# Mutations in a minibinder against a KfrA domain

The target was the KfrA N-terminal DNA-binding domain-containing protein from Roseateles, possibly just one domain of it.

Target sequence: MKPSKLRQLLAARTPAAPTPPPGPEQNARALIAAIDAGGIPLHPAKVNQIARELGLEVSRDDPVEATIARIRTRLAA

Starting binder sequence: SDELLEEILEELSEQLGMIIVLQPDGKVKIVGGRPPSREYVEALKRVVFSEPPSPTTFRILRKIIEELERRAA

In silico complex, binder last:
Amino acid sequence: MKPSKLRQLLAARTPAAPTPPPGPEQNARALIAAIDAGGIPLHPAKVNQIARELGLEVSRDDPVEATIARIRTRLAA
Amino acid sequence: SDELLEEILEELSEQLGMIIVLQPDGKVKIVGGRPPSREYVEALKRVVFSEPPSPTTFRILRKIIEELERRAA
Repeated sequence: MKPSKLRQLLAARTPAAPTPPPGPEQNARALIAAIDAGGIPLHPAKVNQIARELGLEVSRDDPVEATIARIRTRLAA
Repeated sequence: SDELLEEILEELSEQLGMIIVLQPDGKVKIVGGRPPSREYVEALKRVVFSEPPSPTTFRILRKIIEELERRAA
């Protein structure tokens, strides 16, 4: 089903962004906090997206744990 | 189907900016993103319940829906 019926149904109900979205550093800190609490991201490709938004160079072939470690290092700087 | 979970995770990320993290106690945490509308959540529920995926996938999706409902305005 392409374009997805799911995408079409949900896109019609996606609100406009009435407030500025959180920045990439804020999202990265929240992600790391969730992982530190023992969480496992269900979609690892989105971890790569956060890393790229922080300016990190990441490959889809990298282990997600390596990308998380790089995010931690970037945030500690 | 199991494909449904992947599609939903992709749409939550693309449309709402959310990242879904599975916690050790089996609960779901949503990182980032903007709150969904109630209409968004209701549309998602209709899709999930009209074509239920495997029992394992369905349990995860119900937890995601519960968290989305908590955040919906």

All structures, gains, losses and ties described here were computational estimates, not measurements.

## Tryptophan in place of Ile20, tyrosine in place of Ser37

With tryptophan in place of Ile20 and tyrosine in place of Ser37, the binder was far inferior to the starting sequence by the score. Ile20, in the first strand, had shared a backbone hydrogen bond with target Leu42, while loop residue Ser37 had grazed target Arg13. No reliable complex was predicted afterward. Tryptophan's bulk may have disturbed the strand pairing, but neither mutation was tested alone.

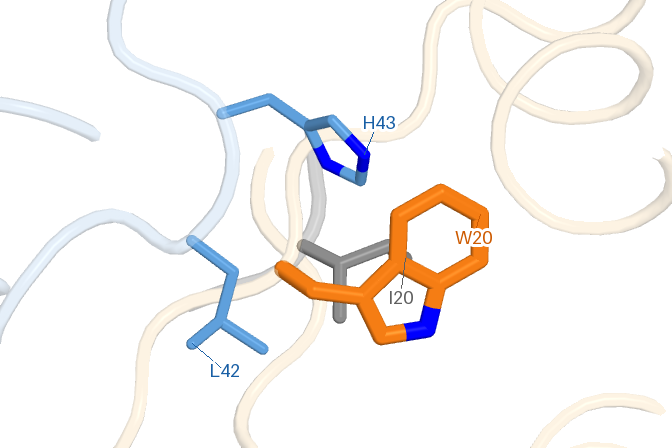
Tryptophan (orange) in place of Ile20 (gray), with target Leu42 and His43 (blue). Here and below, any dashes link polar atoms that lie close in one sampled model; the text counts only contacts that most of the models share.

## Alanine in place of Val21

Alanine in place of Val21 was inferior by the score. From the first strand, valine had rested against target Ala34, Gly39 and Ile40, whereas the mutant could not be placed with confidence. A lone methyl group probably covered too little of this nonpolar patch.

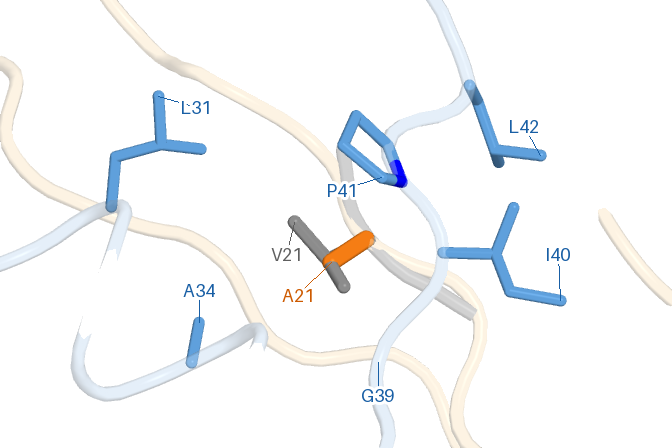
Alanine in place of Val21, with target Ala34, Gly39, Ile40 and their neighbors.

## Lysine in place of Glu6, phenylalanine in place of Leu9

The design with lysine in place of Glu6 and phenylalanine in place of Leu9 scored as inferior to the parent sequence. In the first helix, Glu6 had lacked a stable partner, while Leu9 had lain against target Leu42 and His43. The binding mode became uncertain, perhaps through crowding by the ring, although the charge reversal could also have contributed.

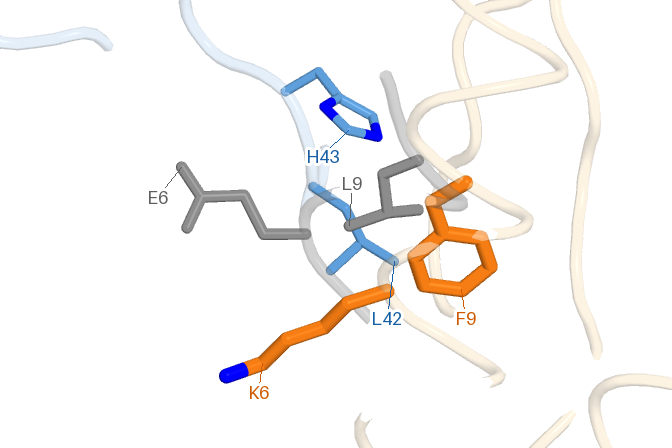
Phenylalanine in place of Leu9 and lysine in place of Glu6, with target Leu42 and His43.

## Valine in place of Tyr40

Valine in place of Tyr40 left the score about level and was not kept. Both side chains reached target Leu10 and Arg13 from the second helix, suggesting that the aromatic ring was dispensable.

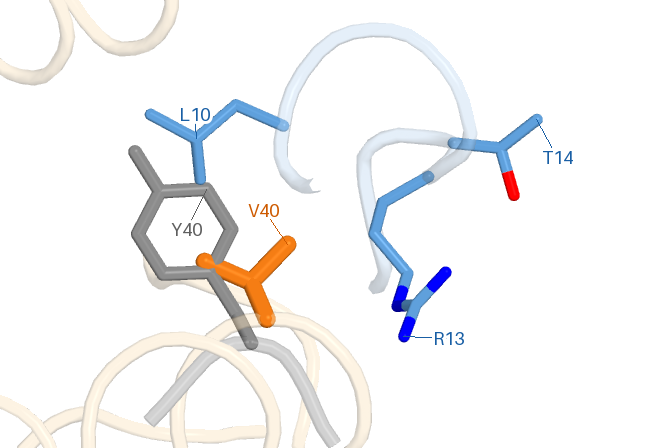
Valine in place of Tyr40, with target Leu10, Arg13 and Thr14.

## Phenylalanine in place of Val21

Phenylalanine in place of Val21 was superior by the score and entered the parent sequence. The ring retained valine's contacts with target Ala34, Gly39 and Ile40 and added Leu31 and Pro41, probably filling the nonpolar patch more completely. Elsewhere, binder Glu7 met target Pro3 and binder Leu16 met target Pro15, while binder Val31 left target Ala30.

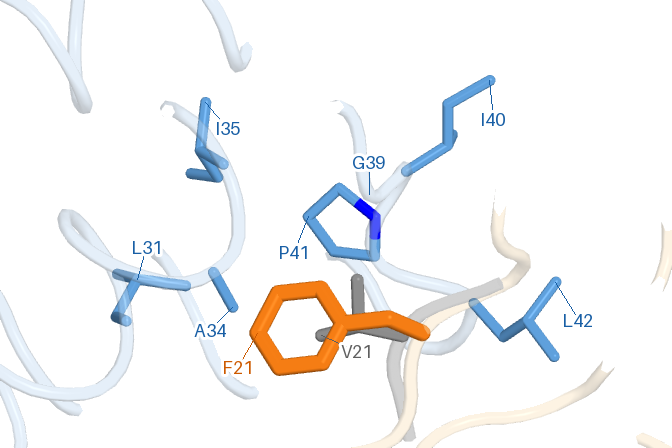
Phenylalanine in place of Val21, with target residues including Leu31, Ala34, Ile40 and Pro41.

## Arginine in place of Gln15, phenylalanine in place of Glu39

Together, arginine in place of Gln15 and phenylalanine in place of Glu39 gave a superior score, and both were carried forward. Gln15, in the first helix, had no persistent contact in the parent sequence, and Glu39, in the second, had leaned on target Arg13. Each new side chain only brushed target Thr14. Binder Ser13 gained packing against target His43 and a backbone hydrogen bond to target Lys46, and binder Ile19 reached target Asn27. The benefit may therefore have been indirect, and neither mutation could be credited alone.

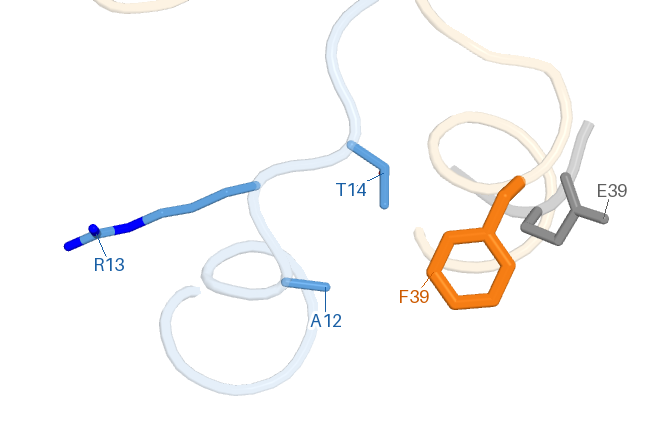
Phenylalanine in place of Glu39, with target Ala12, Arg13 and Thr14.

## Lysine in place of Pro35

The score hardly moved with lysine in place of Pro35, so proline stayed. Neither residue engaged the target consistently from this loop.

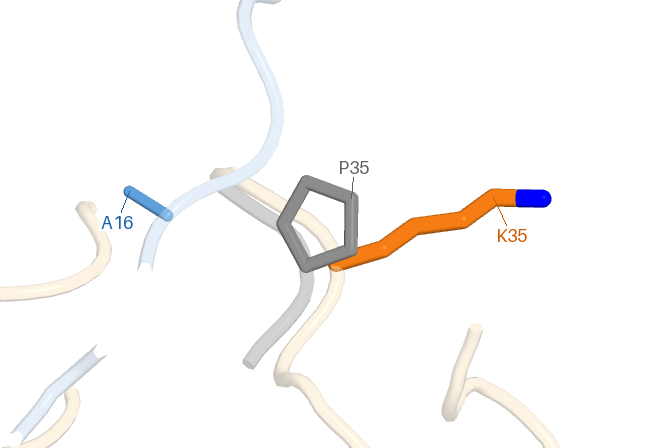
Lysine in place of Pro35, with target Ala16.

## Leucine in place of Phe21

Leucine in place of Phe21 was comparable by the score, and phenylalanine remained. Leucine held target Ala34, Gly39, Ile40 and Pro41 but missed Leu31, and binder Ile19 lost target Asn27. A sizable hydrophobic group reaching target Pro41 apparently sufficed, aromatic or not.

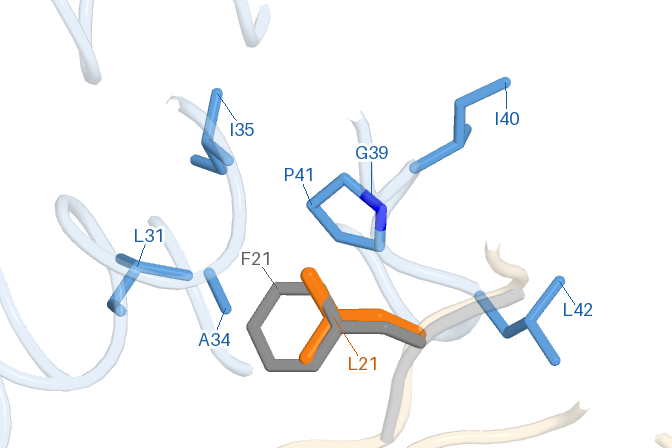
Leucine in place of Phe21, with target residues including Leu31, Ala34, Ile40 and Pro41.

## Tyrosine in place of Phe58

Tyrosine in place of Phe58 roughly tied with the parent sequence and was set aside. This third-helix position had no lasting contact with the target before or after, consistent with the neutral result.

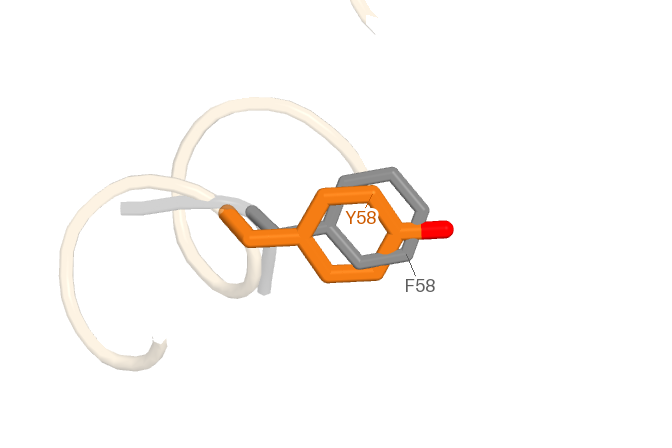
Tyrosine in place of Phe58, with no target residue near enough to draw.

## Valine in place of Ile20, methionine in place of Gln23

Combining valine in place of Ile20 with methionine in place of Gln23 produced an inferior design by the score. Valine preserved the backbone hydrogen bond with target Leu42 but lost isoleucine's packing against it. Farther along the strand, methionine settled against target Ala37 and Gly39, which glutamine had only skimmed. Binder Ser13 lost its contacts with target His43 and Lys46, hydrogen bond included. These losses plausibly outweighed methionine's gains, though the two mutations were not separated.

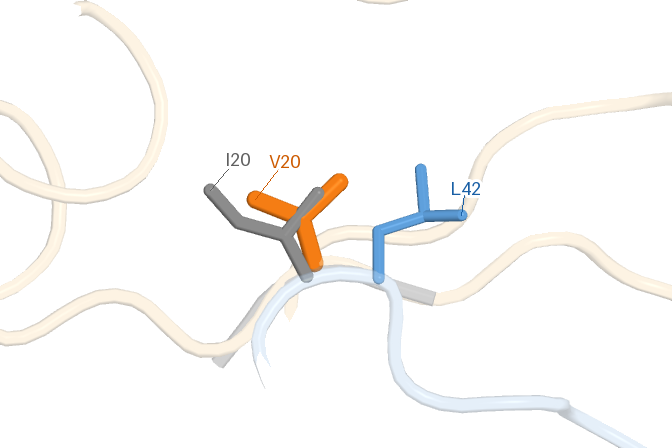
Valine in place of Ile20, with target Leu42.

## Histidine in place of Arg15

Histidine in place of Arg15 made little difference to the score and was not adopted. Arginine's glancing contact with target Thr14 gave way to an equally faint one with target Arg7, against which binder Glu11 now packed. Position 15 seemed peripheral.

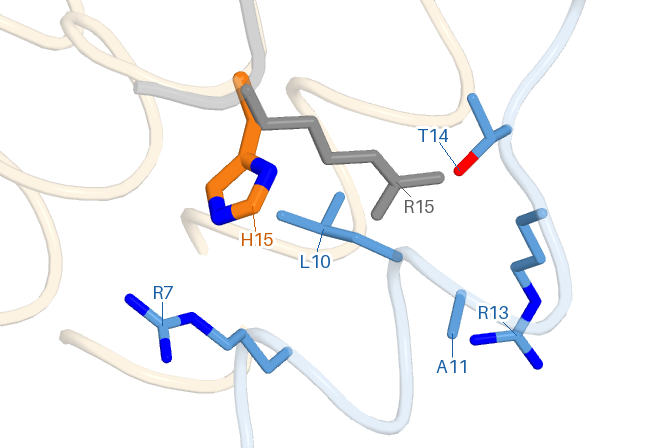
Histidine in place of Arg15, with target residues including Arg7, Leu10 and Thr14.

## Tyrosine in place of Phe21

By the score, tyrosine in place of Phe21 was far inferior. Phenylalanine had nestled among target Leu31, Ala34, Gly39, Ile40 and Pro41, but the mutant yielded no dependable binding geometry. The added hydroxyl probably either clashed or was buried without a hydrogen-bonding partner.

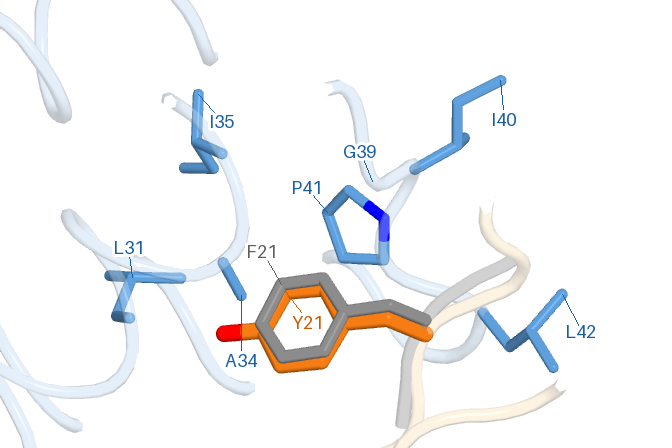
Tyrosine in place of Phe21, with target residues including Leu31, Ala34, Ile40 and Pro41.

## Alanine in place of Glu10

Alanine in place of Glu10 proved superior by the score, and this design became the parent sequence. Glutamate had pressed against target His43 from the first helix, whereas alanine scarcely reached it. Binder Arg34 also gained contact with target Pro15. The contacts offered no clear explanation, though alanine may have stabilized the helix or spared a charge from partial burial.

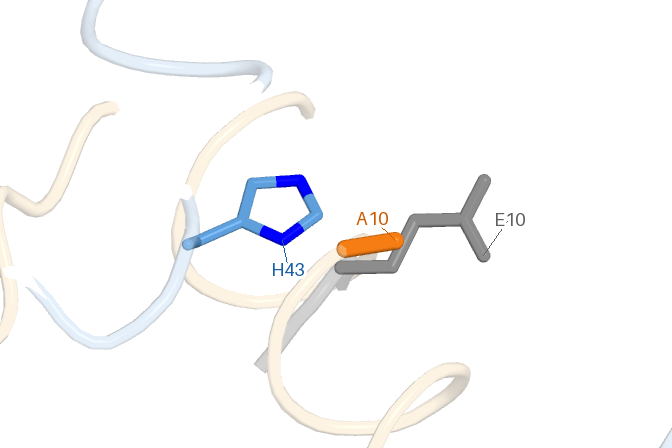
Alanine in place of Glu10, with target His43.

## Valine in place of Arg34

With valine in place of Arg34, the score was essentially unchanged, and arginine was retained. Its packing against target Pro15 dwindled to valine's light touches on Pro15 and Ala17, suggesting that this loop contact mattered little.

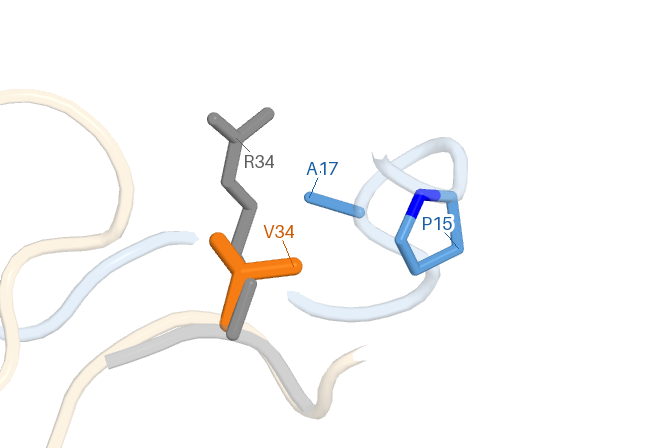
Valine in place of Arg34, with target Pro15 and Ala17.

## Serine in place of Ile19

An inferior score followed from serine in place of Ile19. Isoleucine had extended from the first strand to target Asn27, Leu31 and Ile50, while serine made only marginal contact with target Lys46 and Ile50. The small polar group likely left a largely hydrophobic surface uncovered.

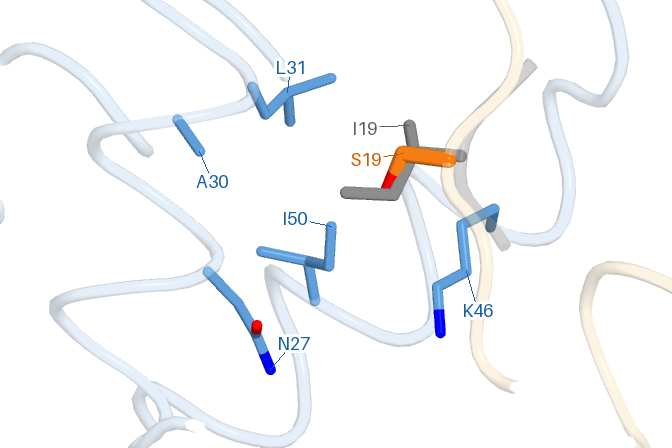
Serine in place of Ile19, with target Asn27, Ala30, Leu31, Lys46 and Ile50.

## Isoleucine in place of Val47

Isoleucine in place of Val47 scored about on par with the parent sequence and was not kept. From the second helix, valine had contacted target Leu9, to which isoleucine added Met1, Leu6 and Leu10. Binder Leu4 also reached target Met1, but binder Ile19 and Arg34 lost target Asn27 and Pro15, respectively. Gains and losses may have canceled.

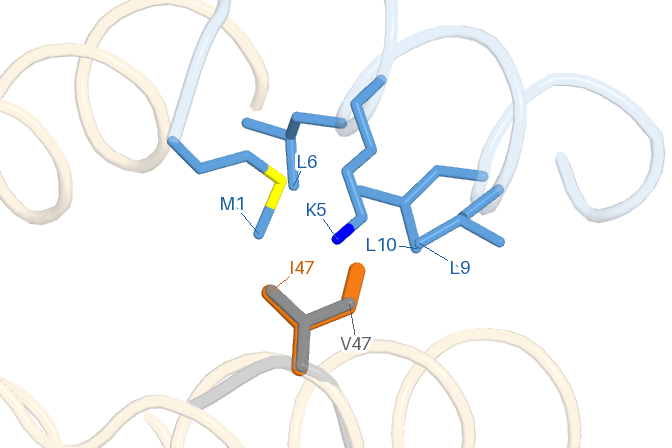
Isoleucine in place of Val47, with target Met1, Lys5, Leu6, Leu9 and Leu10.

## The final design and what the predictions favored

The best design carried alanine in place of Glu10, arginine in place of Gln15, phenylalanine in place of Val21 and phenylalanine in place of Glu39. It was far superior to the start by the score, with a confidently predicted interface.

Final binder sequence: SDELLEEILAELSERLGMIIFLQPDGKVKIVGGRPPSRFYVEALKRVVFSEPPSPTTFRILRKIIEELERRAA

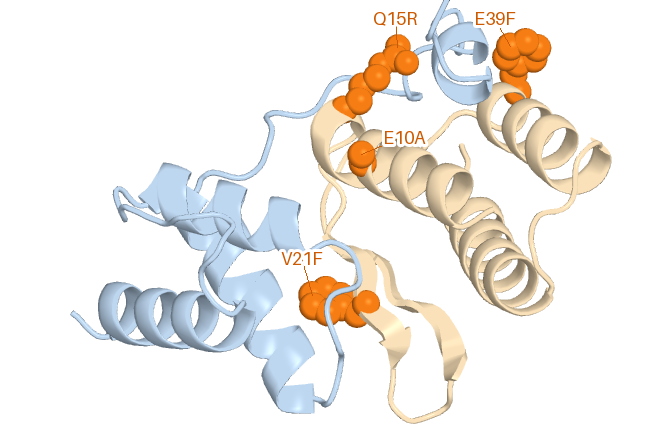
The final complex, with the target pale blue, the binder pale orange and side chains differing from the start as orange spheres.

The predictions favored a binder strand whose Ile20 and Leu22 formed backbone hydrogen bonds with target Leu42 and Ile40, respectively. That strand did best with hydrophobic isoleucine at position 19, against target Leu31 and Ile50, and a large nonpolar residue, phenylalanine or leucine, at position 21. In the binder's first helix, Leu9 covered target Leu42 and His43, Ser13 engaged target His43 and Lys46, and Glu14 hydrogen-bonded to target His43. Alanine was preferred to glutamate at binder position 10, and Arg15 and Phe39 were supported only as a pair.

The mutations tried at binder positions 34, 35, 40, 47 and 58 were about neutral, even when they added contacts. The predictions argued against alanine and especially tyrosine at position 21 and against serine at position 19. Less certainly, because each came with a second mutation, they also disfavored tryptophan or valine at position 20 and phenylalanine at position 9.